# Fitting an antibody to a charged and hydrophobic site

How does a binder cover a surface that mixes charged side chains with greasy ones? Nonpolar groups are readily taken out of water, but a buried charge usually needs a partner to replace the water it loses. The site considered here poses both problems, with arginines and aspartates alongside proline, isoleucine, tryptophan and methionine.

The target is tRNA 2-thiouridine synthesizing protein A/cysteine desulfurase from Actinomycetes, possibly just one domain of it, and the binder is an antibody Fv. Structures and outcomes alike come from computation, not from an assay.

Target sequence: MSAPAPDLELDCRDLRCPRPVIELARHLAEVPVGGVLAVVATDVAARTDVPAWCRMRGQEFLGEDAADDGAPRYLVRRLS

Starting design: VH: QITLKESGPTLVKPTQTLTLTCTVSGFSLTSANMHWIRQPPGKALEWLGVISVKDVKYYNAAFMSRLTITKDNSKNQVVLTMNNMDPVDTATYYCARSQPLSLYLDYWGQGTLVTVSS VL: DIQMTQSPSSLSASVGDRVTITCKASQDILEFVAWYQQKPGKAPKLLIYDASSRETGVPDRFSGSGYGTDFTFTISSLQPEDIATYFCQQHYDILLTFGQGTKLEIK

The prefixes H: and L: mark the binder's heavy and light chains, and unprefixed residues belong to the target. Numbering runs sequentially along each chain and follows no antibody scheme.

In the starting design, CDR-H2 meets Asp43, Val44 and Thr48, while CDR-H3 reaches Pro18 and the helix carrying Trp53. The light chain covers the loop at Arg16 and Cys17 and the helical residues Arg19, Ile22 and Arg26. Each step makes one substitution in the parent sequence, the best design so far, and is compared with it.

## 1. H:Lys54 to Ile

The H:Lys54 to Ile change is predicted to help binding. In CDR-H2, both side chains rest against Thr48 on a target helix. Isoleucine probably makes this contact at lower cost, being less flexible and having no charge to keep hydrated. The substitution is carried forward.

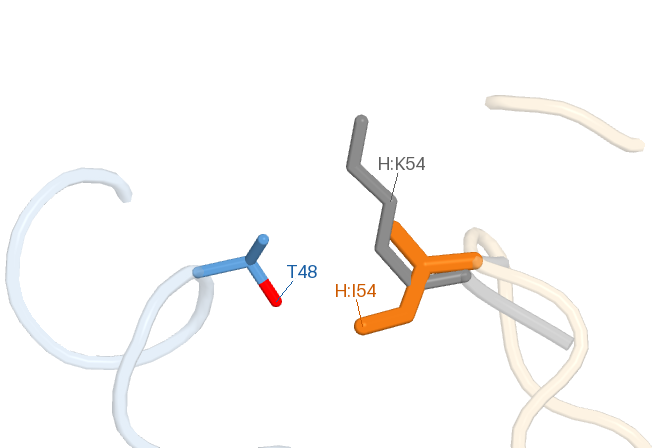
H:Lys54 to Ile beside Thr48, with the old side chain gray, the new one orange and target residues blue. Dashes in these pictures mark polar contacts in a single prediction; some don't hold up in repeat predictions, and the text doesn't count them.

## 2. H:Leu103 to His

The H:Leu103 to His change seems, in the prediction, to help greatly. Leucine in this CDR-H3 position touches only Pro18, whereas histidine lies against Cys17 as well. A flat, partly polar ring may suit this loop better than a branched hydrocarbon does. Histidine joins H:Ile54 in the parent sequence.

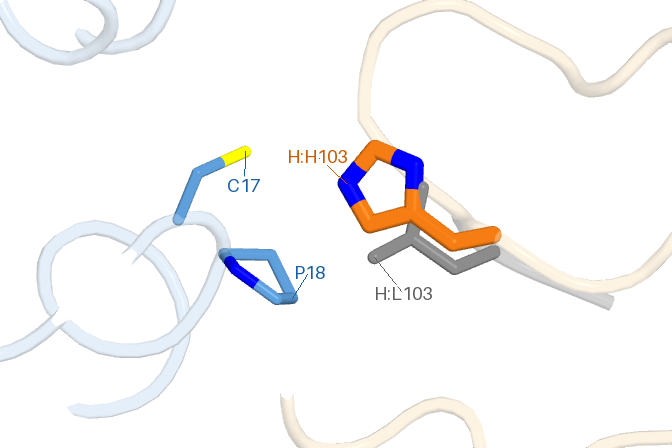
H:Leu103 to His, with Cys17 and Pro18.

## 3. L:Tyr92 to Asp

With L:Tyr92 to Asp in place, the binder is predicted to underperform the parent sequence by a wide margin. The CDR-L3 tyrosine lies against Arg19 and Ile22 and, in this parent, hydrogen bonds to Arg19. The variant cannot be placed reliably on the target, so its contacts are unknown. An acid near arginine looks attractive, but presumably cannot replace the ring's reach and surface. Tyrosine stays.

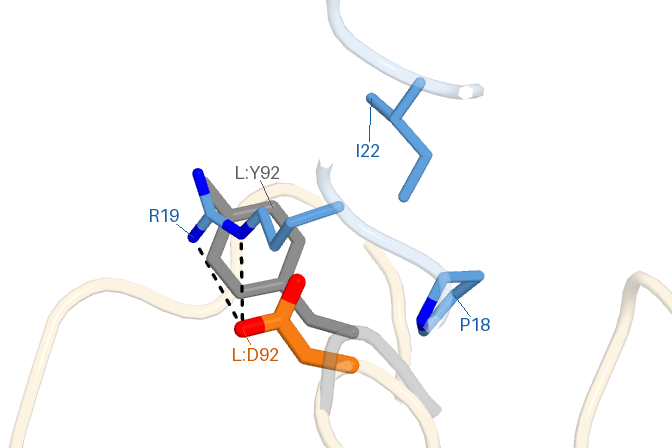
L:Tyr92 to Asp, with Pro18, Arg19 and Ile22.

## 4. H:His103 to Phe

With H:His103 to Phe applied, binding is expected to be reduced. Both rings contact Cys17 and Pro18, so the contacts alone do not explain the loss. Histidine's polarity may matter, although no hydrogen bond is seen. The parent keeps histidine.

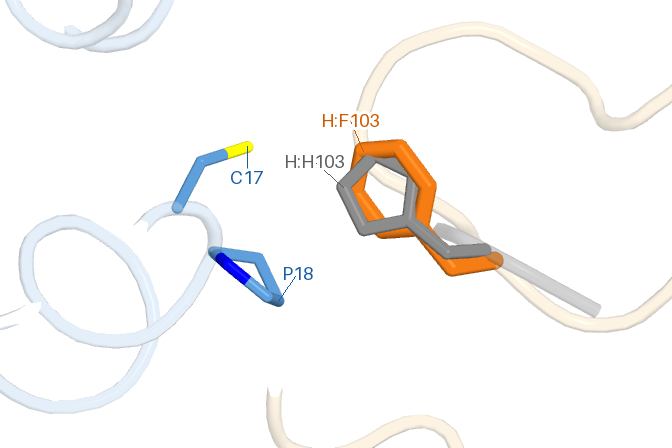
H:His103 to Phe, with Cys17 and Pro18.

## 5. H:His103 to Tyr

Introduced into the binder, H:His103 to Tyr leaves predicted affinity roughly conserved. Tyrosine covers Cys17 and Pro18 too, while H:Tyr58 shifts its packing from Arg16 to Cys17. Since tyrosine is larger than phenylalanine, bulk is an unlikely explanation for step 4. The series suggests a preference for a ring bearing a polar group. With no clear gain, histidine remains.

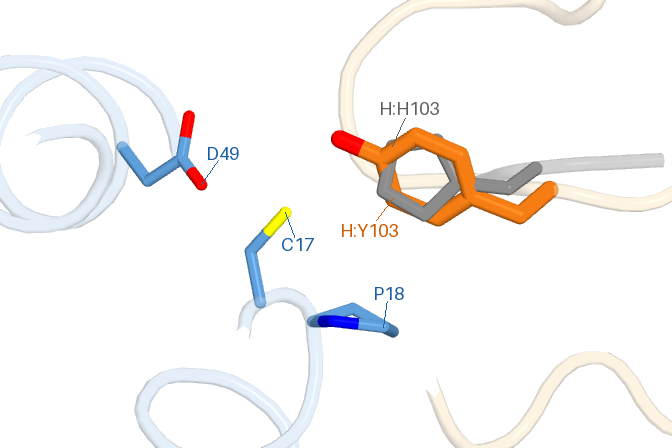
H:His103 to Tyr, with Cys17, Pro18 and Asp49.

## 6. L:Asp93 to Tyr

With L:Asp93 to Tyr, the design ranks far below the parent sequence in predicted binding. This CDR-L3 aspartate, paired with both Arg16 and Arg19 at the start, forms a salt bridge with Arg16 in the current parent. Tyrosine makes no lasting contact, and the antibody docks differently. The lost charge pair is a plausible cause, and the substitution is dropped.

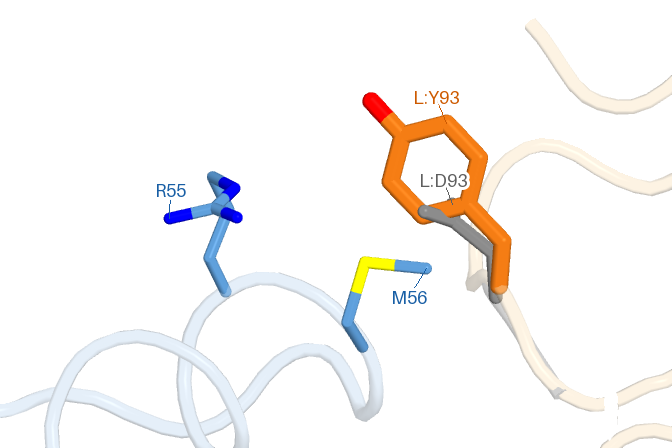
L:Asp93 to Tyr, with the old binder superimposed on the new pose and Arg55 and Met56 shown.

## 7. L:Leu95 to Pro

The L:Leu95 to Pro change is predicted to hurt binding severely. Leucine leans on Arg16, but proline finds no stable partner. Its CDR-L3 neighbours also change: L:Ile94 loses its packing and backbone hydrogen bond with Cys17, and L:Asp93 switches its salt bridge from Arg16 to Arg19. Meanwhile, H:Tyr58 gains contact with Cys17. Proline restricts the backbone, so it probably reshapes the loop. Leucine is retained.

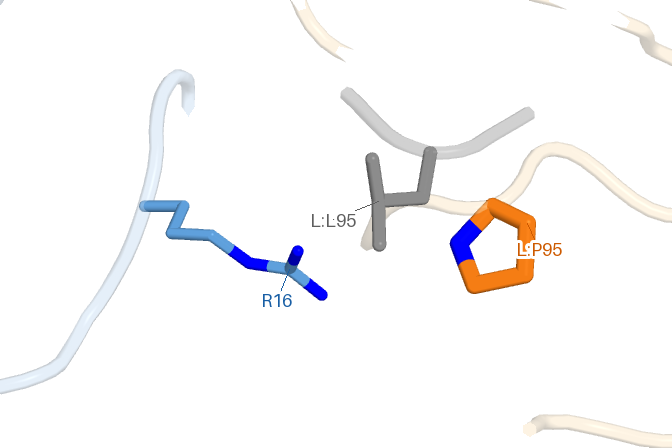
L:Leu95 to Pro, with Arg16.

## 8. L:Leu95 to Phe

The L:Leu95 to Phe change seems to hurt modelled binding, though less than proline does. Phenylalanine still meets Arg16, but H:Tyr58 no longer does. The larger ring may disturb the way the two chains share this arginine. The parent sequence is unchanged.

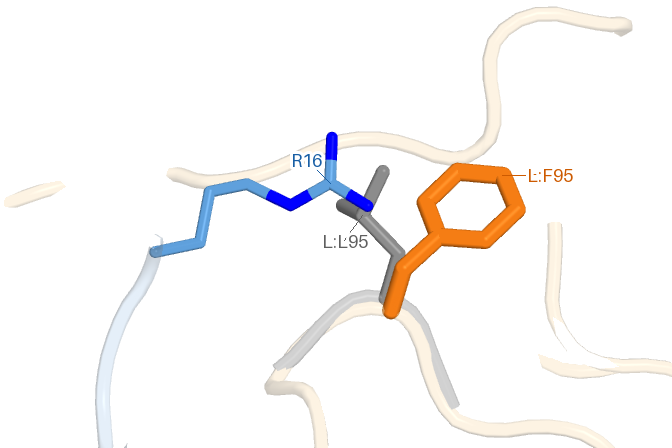
L:Leu95 to Phe, with Arg16.

## 9. L:Asp93 to Ser

With L:Asp93 to Ser in place, the binder is expected to fall far short of the parent sequence. The Arg16 salt bridge disappears, serine holds no consistent contact, and the binding orientation changes. A small neutral residue thus fares as poorly as a large one, which points to charge more than size. Aspartate stays.

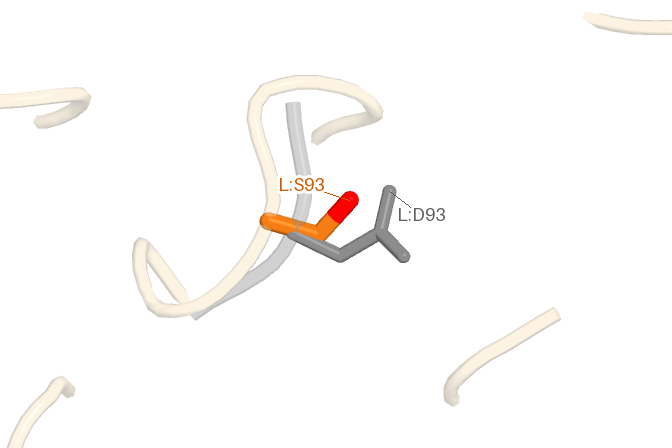
L:Asp93 to Ser, with the old binder superimposed on the new pose and no target residue near enough to draw.

## 10. H:Val56 to Met

With H:Val56 to Met applied, computed binding is reduced. Either CDR-H2 side chain sits against Val44, so the contacts offer no clear reason. Flexible methionine may give up more freedom than compact valine for the same contact. Valine is kept.

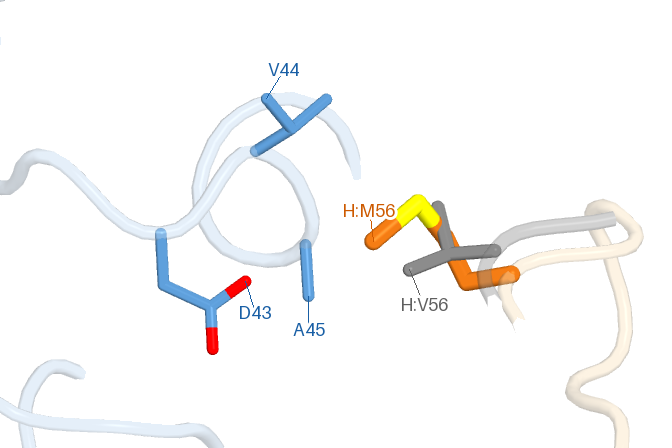
H:Val56 to Met, with Asp43, Val44 and Ala45.

## 11. H:Tyr58 to Lys

Introduced into the binder, H:Tyr58 to Lys compromises predicted affinity. The CDR-H2 tyrosine rests against Arg16 and hydrogen bonds to Asp43. Lysine could in principle pair with that aspartate, but the antibody sits differently, leaving lysine hydrogen bonded to the Ala29 backbone and close to the like charge of Arg78. A positive charge may be unwelcome beside Arg16 in the original arrangement. The variant is set aside.

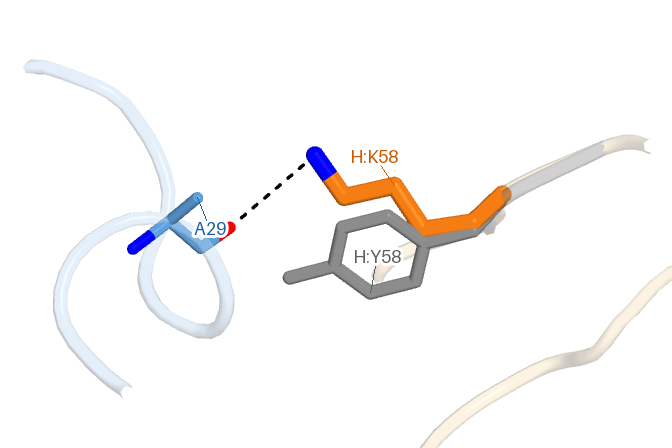
H:Tyr58 to Lys, with the old binder superimposed on the new pose and Ala29 shown.

## 12. L:Tyr92 to Gln

With L:Tyr92 to Gln, the design is predicted to rank far below the parent sequence as a binder. Again, no trustworthy arrangement of the complex emerges. Glutamine is neutral and can hydrogen bond, so the loss it shares with aspartate is probably the aromatic surface against Arg19 and Ile22. Tyrosine remains.

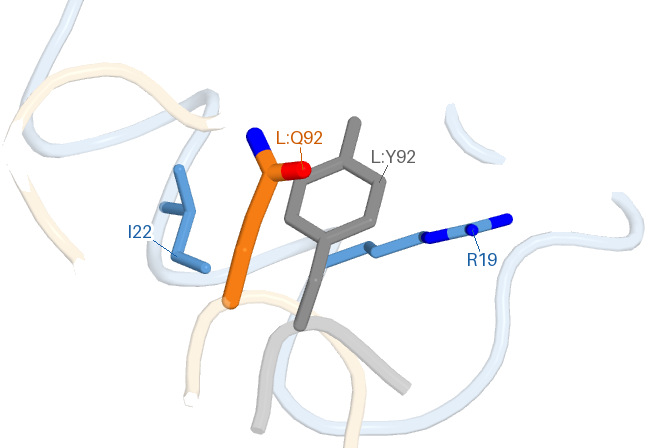
L:Tyr92 to Gln, with Arg19 and Ile22.

## 13. H:Tyr58 to His

The H:Tyr58 to His change hurts predicted binding greatly. Tyrosine's packing with Arg16 and hydrogen bond to Asp43 give way to glancing contacts with both. Histidine is also a polar ring, but appears too short to span these partners. The parent keeps tyrosine.

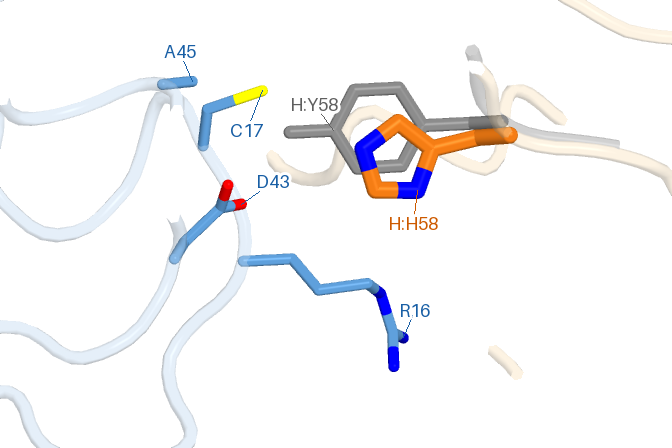
H:Tyr58 to His, with Arg16, Cys17, Asp43 and Ala45.

## 14. H:Ser52 to Asn

The H:Ser52 to Asn change seems to help computed binding. Serine in this CDR-H2 position has no persistent target contact, while asparagine just brushes Ala45. The extra reach may contribute, but so faint a contact does not fully explain the gain. Asparagine is carried forward.

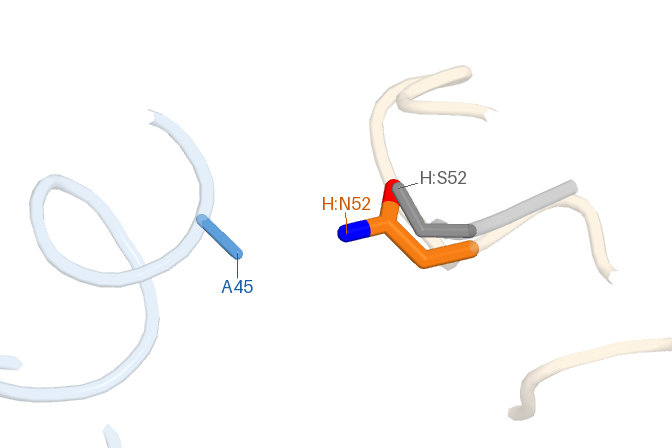
H:Ser52 to Asn, with Ala45.

## 15. H:Ile54 to His

With H:Ile54 to His in place, the binder is predicted to roughly match the parent sequence. Histidine meets Thr48, as isoleucine does. Because histidine is mostly neutral, the gain in step 1 may owe more to removing a flexible, charged side chain than to isoleucine's particular shape. Isoleucine stays.

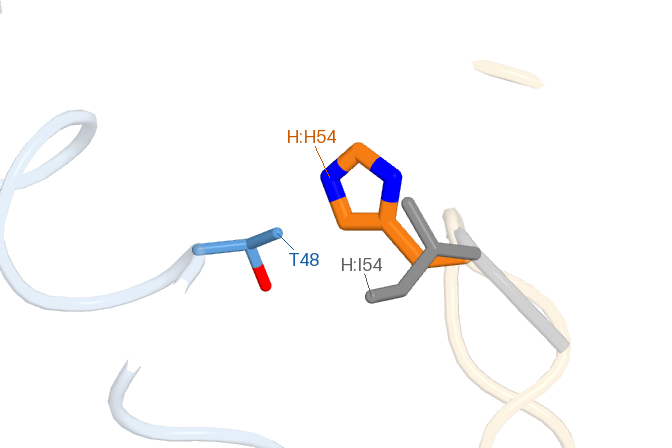
H:Ile54 to His, with Thr48.

## What this target wants from a binder

The best design combines H:Lys54 to Ile, H:Leu103 to His and H:Ser52 to Asn. Its predicted binding is far better than that of the starting design, and its interface is modelled with confidence.

Final design: VH: QITLKESGPTLVKPTQTLTLTCTVSGFSLTSANMHWIRQPPGKALEWLGVINVIDVKYYNAAFMSRLTITKDNSKNQVVLTMNNMDPVDTATYYCARSQPLSHYLDYWGQGTLVTVSS VL: DIQMTQSPSSLSASVGDRVTITCKASQDILEFVAWYQQKPGKAPKLLIYDASSRETGVPDRFSGSGYGTDFTFTISSLQPEDIATYFCQQHYDILLTFGQGTKLEIK

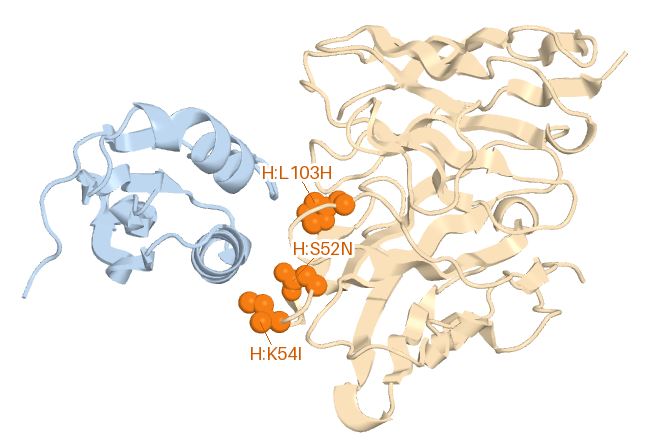
The whole final complex, with the target pale blue, the binder pale orange and the changed side chains H:Asn52, H:Ile54 and H:His103 as orange spheres.

The predictions favor a close grip on the loop from Arg16 to Pro18. Arg16 is best served by an acid at L:93, leucine at L:95 and a tyrosine at H:58 that also reaches Asp43. A polar ring at H:103, histidine or tyrosine, covers Cys17 and Pro18. On the adjoining helix, Arg19 and Ile22 call for the broad ring of tyrosine at L:92.

Along the helix at Val44 and Thr48, the preferences are compact valine at H:56, isoleucine or histidine at H:54, and asparagine over serine at H:52. Other modelled contacts are untested by substitution: L:Ile94 hydrogen bonds to Cys17 backbone to backbone, H:Leu101 nestles among Asp49, Ala52, Trp53 and Met56, L:Leu30 meets Arg26, and L:Phe32 meets Ile22.

The predictions argue most strongly against removing the charge at L:93, giving up the ring at L:92, shortening the ring at H:58 or placing proline at L:95. They also disfavor lysine at H:54 or H:58, purely nonpolar side chains at H:103, and the larger replacements tried at H:56 and L:95.